# Designing a minibinder against ribonuclease VapC

The target is ribonuclease VapC: MIAVDTSALMAIVLDEPEANFCIGALETEADLLISAGTVAEALIVSARRNVGGEMARLIDGLGFEIVSLTPASARRVAHAYEMWGKGVHPAGLNFGDCFAYEVAKEHACRLLFVGDDFTKTDIERVI

The starting minibinder is: MSAAIQFLIRRVREGGPPTAADAEEAREIVREYGRRLEERPESLSRRNRIAVRHAQSVVEEYAAQ

Backbone model:
Amino acid sequence: MIAVDTSALMAIVLDEPEANFCIGALETEADLLISAGTVAEALIVSARRNVGGEMARLIDGLGFEIVSLTPASARRVAHAYEMWGKGVHPAGLNFGDCFAYEVAKEHACRLLFVGDDFTKTDIERVI
Amino acid sequence: MSAAIQFLIRRVREGGPPTAADAEEAREIVREYGRRLEERPESLSRRNRIAVRHAQSVVEEYAAQ
Repeated sequence: MIAVDTSALMAIVLDEPEANFCIGALETEADLLISAGTVAEALIVSARRNVGGEMARLIDGLGFEIVSLTPASARRVAHAYEMWGKGVHPAGLNFGDCFAYEVAKEHACRLLFVGDDFTKTDIERVI
Repeated sequence: MSAAIQFLIRRVREGGPPTAADAEEAREIVREYGRRLEERPESLSRRNRIAVRHAQSVVEEYAAQ
């Protein structure tokens, strides 16, 4: 089981250099987990890049277990920002990153992401 | 990589209405997983079920054109 960040989905949709690595990880994992907050971010970011339809089809086709936002998870997301957030810590997580962080930590699973977004946090990366 | 995941990614990137070739590729995916389900029903993973659902949706979309 792995959690997935927006950055991995964007790499796939835009066919960025990391796309094949991300596709390989999705191929090998039986269960895919994503925050509803990350789904929202991915749809918004992709729409601004004129690939919103592609992103929606990708998310639906991959069959994620989508983790709902709750009062408890909202507090954990806010706490993630207090620990690692932009302007607070060199990790520099933005608002959207904190949803992916929270789901990975709460479910004790690795996170699939592209680039250095989470490398200065305590997140376990999908290799 | 499985043919079903590669089919999904290609359809996602290309967009637009499915072609007859897309529908034929999707039908082959449905047939292959249908055979596996009948022969080894315990072998279908969550990933396999989702791949079949995507392929079925492509077939249905083509037929609706």

Every effect described here rests on a computed assessment of a predicted interface, so neither structures nor outcomes are measured.

## The binder's first helix

We begin with two swaps in the binder, Val12 to Trp and Arg13 to Tyr. Val12 rests against target Glu54, Arg57 and Leu58, while Arg13 forms a salt bridge with target Asp15 and a hydrogen bond to the backbone of target Ile12. This variant is expected to be a much weaker binder than the start. Its placement is too uncertain to read contacts, but crowding or the lost charge pair could be responsible.

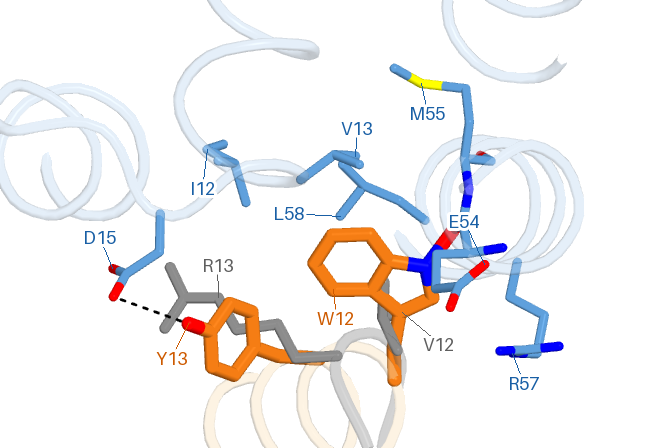
Val12 to Trp and Arg13 to Tyr, with old side chains gray, new ones orange and target residues, including Asp15 and Arg57, blue. In every panel, a dashed line is a polar contact in that particular model; the text follows the consensus of the predictions, so the two can differ.

Next we pair Arg13 to Asn with Met1 to Lys, at a terminus with no lasting target contact. The prediction is a weaker binder, again without a reliable placement. Asparagine is probably too short to replace arginine, and it lacks the charge.

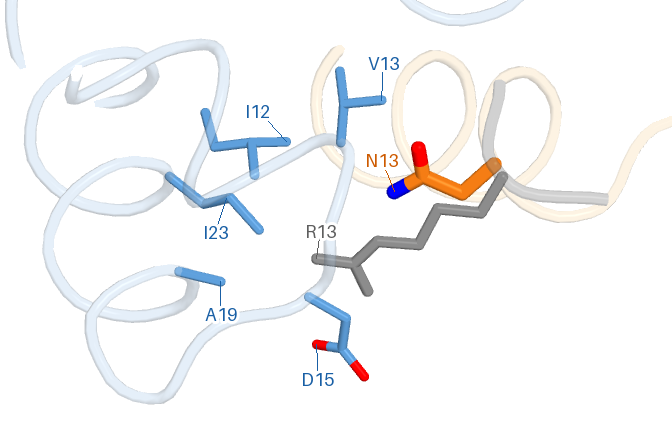
Arg13 to Asn, near target Ile12 and Asp15.

Now take Gln6 to Arg and Leu8 to Phe. Gln6 has no settled partner, and Leu8 lies against target Gly61 and Leu62. We expect a much stronger binder, and this becomes the current lead. Arg6 reaches target Ile23 and forms a salt bridge with target Glu27, while Phe8 covers target Leu58 and Gly61. Either the charge pair or the broader hydrophobic face could supply the gain.

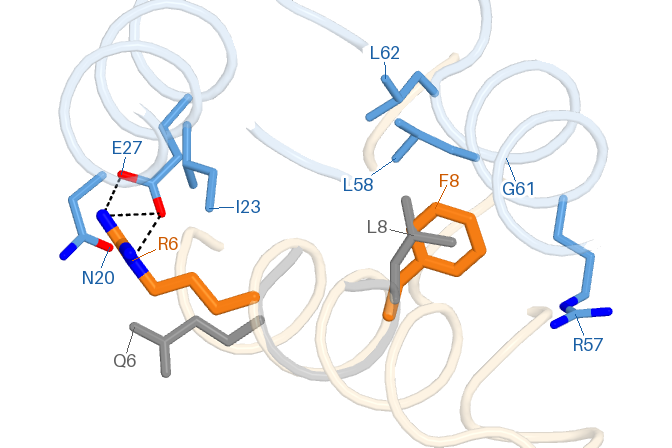
Gln6 to Arg and Leu8 to Phe, with target Ile23, Glu27, Leu58 and Gly61.

## Where the first and third helices meet the target

On that lead, we try Arg13 to Val and Arg47 to Phe. Arg13 still pairs with target Asp15. Arg47, in the third helix, now hydrogen-bonds to the backbone of target Leu26 and Glu29 and leans on target Leu32 and Leu62. A much weaker binder is predicted. The binder shifts, Val13 only grazes the target, and Phe47 meets target Leu26, Glu27 and Leu62. Hydrophobic contact apparently cannot repay the lost polar interactions, which include Arg6's salt bridge.

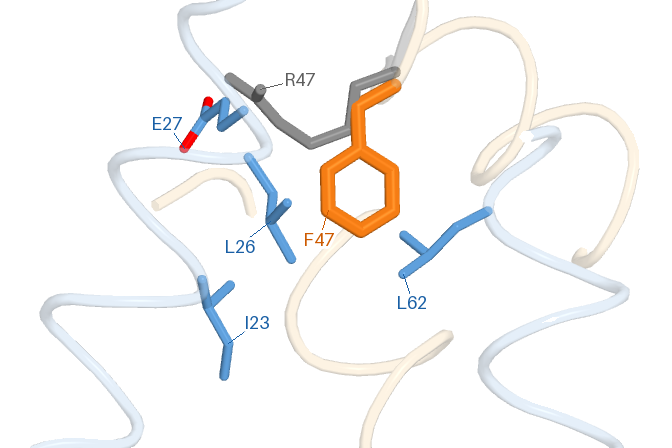
Arg47 to Phe near target Leu26, Glu27 and Leu62, with the old binder overlaid on the new pose.

What about Arg47 to Met, together with Ser2 to Asn, where the serine touches target Glu27? Expected binding is about the same, so the lead stays. The binder shifts, Met47 settles against target Leu26, Glu27 and Leu62, Asn2 brushes target Glu27, and Arg6 loses its salt bridge. Perhaps flexible methionine fits well enough to compensate, helped by new backbone hydrogen bonds elsewhere.

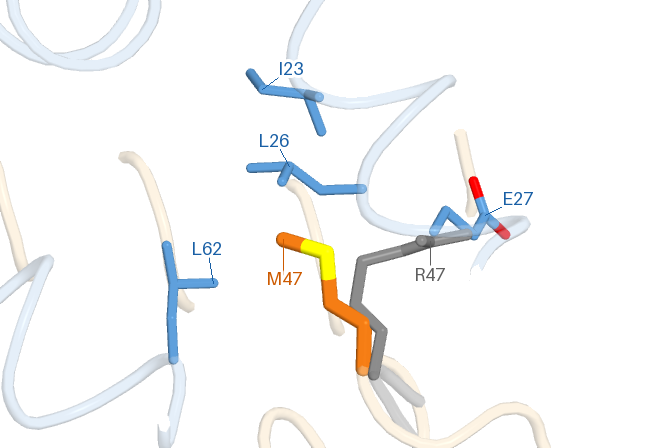
Arg47 to Met near target Leu26, Glu27 and Leu62, with the old binder overlaid on the new pose.

Arg13 to Gly removes the side chain facing target Asp15, and Ser45 to Asp changes a loop residue that skims target Ala30. This pair is expected to give a much weaker binder. No dependable complex emerges, but glycine both forfeits the salt bridge and tends to loosen helices, which may explain it.

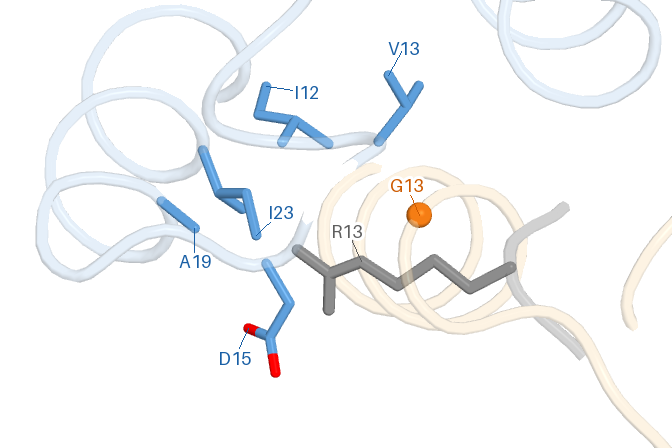
Arg13 to Gly, beside target Ile12 and Asp15.

With Arg6 to Ser and Arg47 to Tyr, we replace the partners of target Glu27 and of the nearby target backbone. Predicted binding is much weaker. In a shifted complex, Ser6 has no steady partner, while Tyr47 touches target Leu26, Glu29, Leu32 and Leu62 and bonds to the backbone of that Leu32. The ring's contacts seemingly fail to replace what the arginines offer.

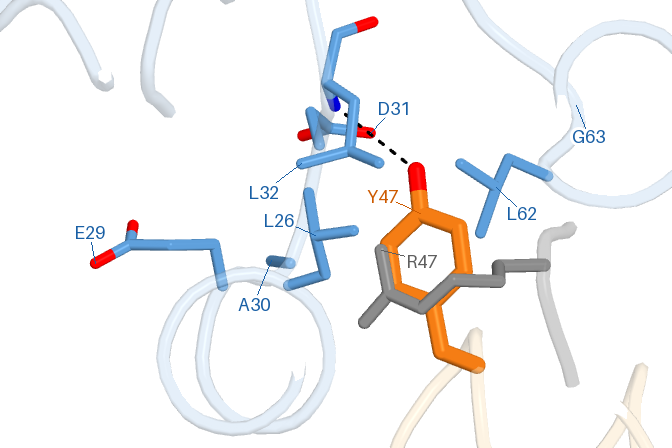
Arg47 to Tyr, among target Leu26, Glu29, Leu32 and Leu62.

Consider Ile9 to Phe with Arg47 to Asn. Ile9 sits against target Ile12 and Ile23, and Arg47 reaches target Leu32 and Leu62. Here we expect a much weaker binder. Phe9 adds contact with target Leu58 and Leu62, but Asn47, though still bonded to target Leu26, loses arginine's other partners. Arg6's salt bridge also goes. Extra bulk at position 9 or shorter reach at 47 could be the cost.

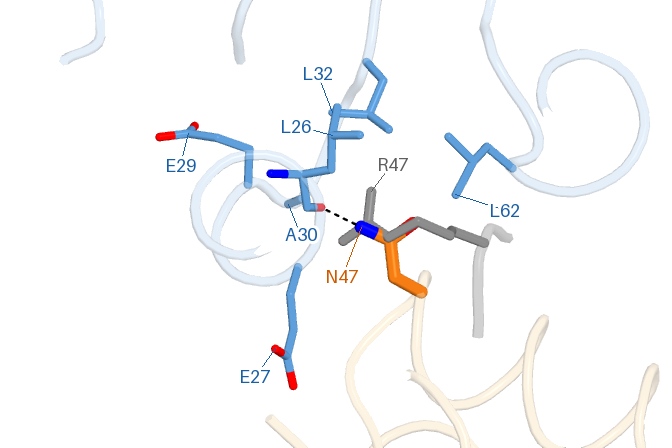
Arg47 to Asn, with target Leu26, Glu27 and Glu29.

Then come Val12 to Tyr, against target Glu54, Arg57 and Leu58, and Arg47 to Lys, at the backbone of target Leu26 and Glu29. The variant is expected to be a weaker binder. Yet Tyr12 adds a hydrogen bond to the backbone of target Glu54, and Lys47 bonds to that of target Leu26, Glu27 and Glu29. Arg6 loses its salt bridge, but the Met47 variant tolerates that, so the contacts leave this result unexplained.

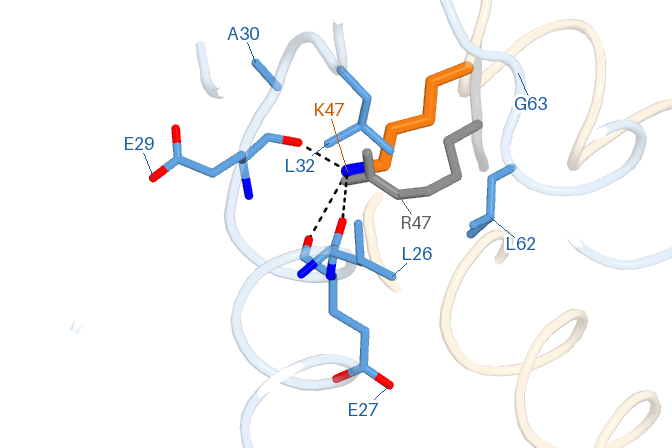
Arg47 to Lys, beside target Leu26, Glu27, Glu29 and Leu32.

Val12 to Ile and Arg13 to Leu alter the neighbours facing target Leu58 and Asp15, respectively. The computed result is a much weaker binder. The new isoleucine keeps target Glu54 and Arg57 but loses Leu58, and the leucine touches only target Val13. Leucine suits a helix, so the missing polar contacts look a likelier cause than helix instability, though the other swap may contribute.

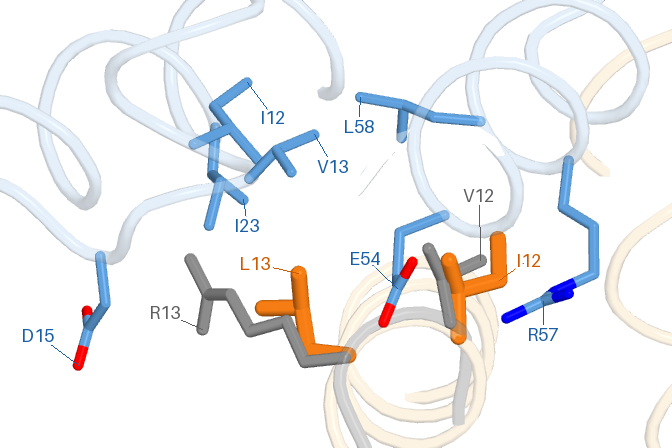
Val12 to Ile and Arg13 to Leu, with target Val13, Asp15, Glu54 and Arg57.

Suppose we combine Arg13 to Tyr and Arg47 to Tyr, replacing two arginines that bond to the target's backbone. We again expect a much weaker binder, with no trustworthy placement. Rigid, neutral rings plausibly cannot reproduce those bonds or the pairing with target Asp15.

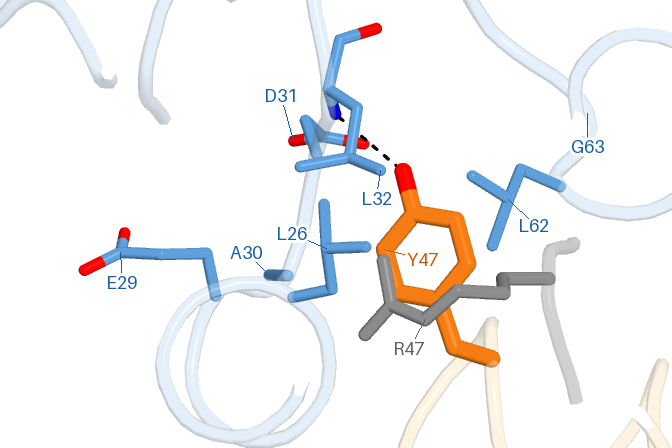
Arg47 to Tyr, near target Leu26, Glu29 and Leu62.

## Around target Glu27 and Gly61

Ser2 to Lys and Arg6 to Asn both change residues touching target Glu27, and Arg6 also lies along target Ile23. A weaker binder is predicted. Lys2 contacts target Glu27 and makes a backbone hydrogen bond but no salt bridge, while Asn6 scarcely reaches target Ile23. Moving the positive charge one turn along the helix apparently does not preserve its role.

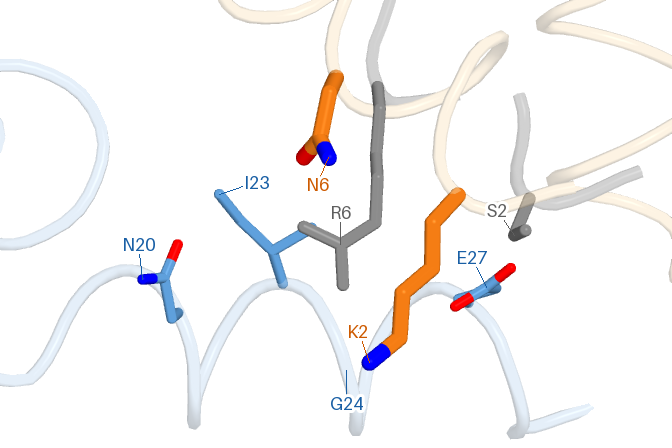
Ser2 to Lys and Arg6 to Asn, with target Ile23 and Glu27.

We turn to Ile5 to Leu in the first helix and Ala51 to Gln in the third. Neither old residue has a persistent target contact in the current lead. This variant is expected to be a stronger binder, and both swaps carry forward. Leu5 nestles against target Leu26 and Glu27, Gln51 hydrogen-bonds to the backbone of target Gly61, and binder Ser2 gains a hydrogen bond to target Glu27. The benefit probably comes from putting idle positions to work, though we cannot divide the credit.

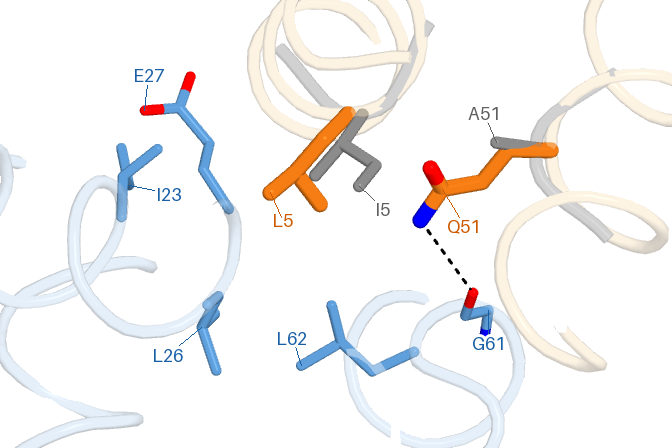
Ile5 to Leu and Ala51 to Gln, with target Leu26, Glu27 and Gly61.

From this new lead, Phe8 to Trp enlarges the ring on target Leu58 and Gly61, and Arg47 to Ala trims the side chain bonded to target Leu26 and Glu29. The expectation is a much weaker binder. Trp8 trades target Leu58 for Arg57, Ala47 makes only glancing contact, and Gln51 loses its hydrogen bond. Both a displaced ring and a gap at position 47 are plausible causes.

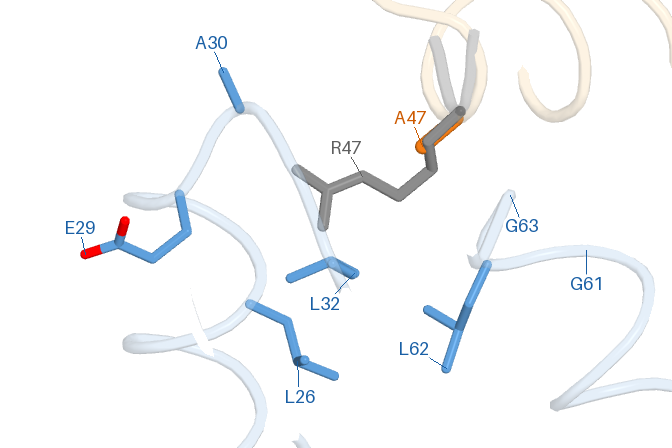
Arg47 to Ala, with target Leu26, Glu29, Gly61 and Leu62.

## The periphery and the centre

Asn48 to Gly and Glu60 to Ala change third-helix residues that have no regular contact with the target. We expect a stronger binder, and the variant becomes the current lead. Neither new residue engages the target, although binder Arg46 now rests on target Gly63. The contacts do not really explain the gain; a subtle change in helix geometry or overall charge is possible.

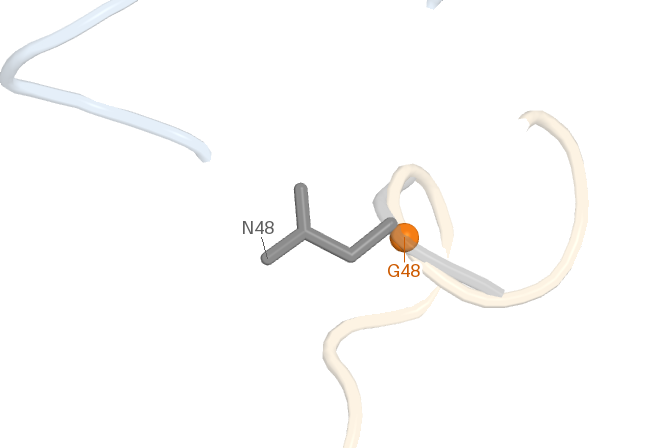
Asn48 to Gly, with no target residue near enough to draw.

In the first helix, we try Ile9 to Trp, facing target Ile12 and Ile23, and Val12 to Asn, facing target Glu54, Arg57 and Leu58. This is expected to be a much weaker binder. Trp9 spreads to target Glu27, Leu58 and Leu62, while Asn12 hydrogen-bonds to target Arg57 but gives up valine's other partners. Binder Ser2, Leu5 and Arg6 each lose packing, suggesting that the large ring disturbs its neighbours.

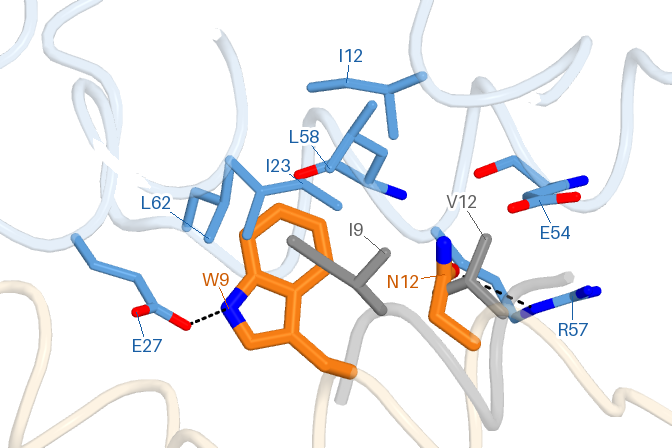
Ile9 to Trp and Val12 to Asn, with target Ile12, Ile23, Arg57 and Leu58.

## The interface as a whole

The best design carries Ile5 to Leu, Gln6 to Arg, Leu8 to Phe, Asn48 to Gly, Ala51 to Gln and Glu60 to Ala. Its interface is confidently predicted, and it is expected to be a much stronger binder than the start.

Its sequence is: MSAALRFFIRRVREGGPPTAADAEEAREIVREYGRRLEERPESLSRRGRIQVRHAQSVVAEYAAQ

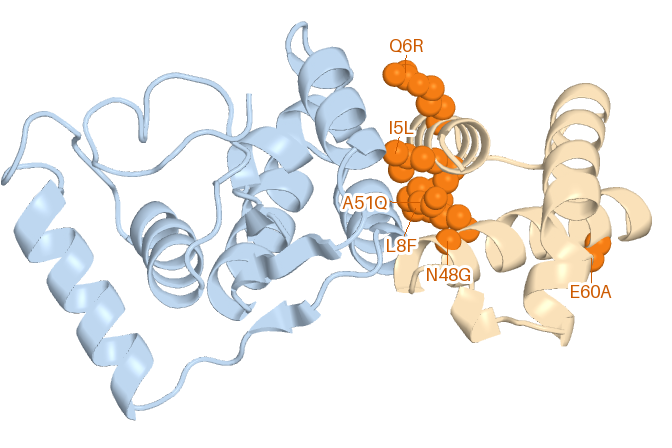
The final complex, with the target pale blue, the binder pale orange and side chains that differ from the start as orange spheres.

So what does VapC want? Since the swaps come in pairs, preferences at single positions remain inferences. Along the binder's first helix, the predictions favor a fitted hydrophobic face: Leu5 on target Leu26, Phe8 and Val12 on target Leu58, and Ile9 on target Ile12 and Ile23. They favor arginines flanking that face, Arg6 for target Glu27 and especially Arg13 for target Asp15. Every variant that replaces Arg13 is predicted to bind more weakly.

On the third helix, they favor long polar side chains that reach the target's backbone: Arg46 to target Phe64, Arg47 to target Leu26 and Gln51 to target Gly61. Methionine appears tolerable at position 47, and Gly48 with Ala60 is favored for reasons that remain unclear.

The predictions argue against aromatic or short residues at binder position 47, tryptophan at 8, and aromatic rings at 9 or 12. A bigger side chain can touch more of this target and still belong to a design expected to bind less well.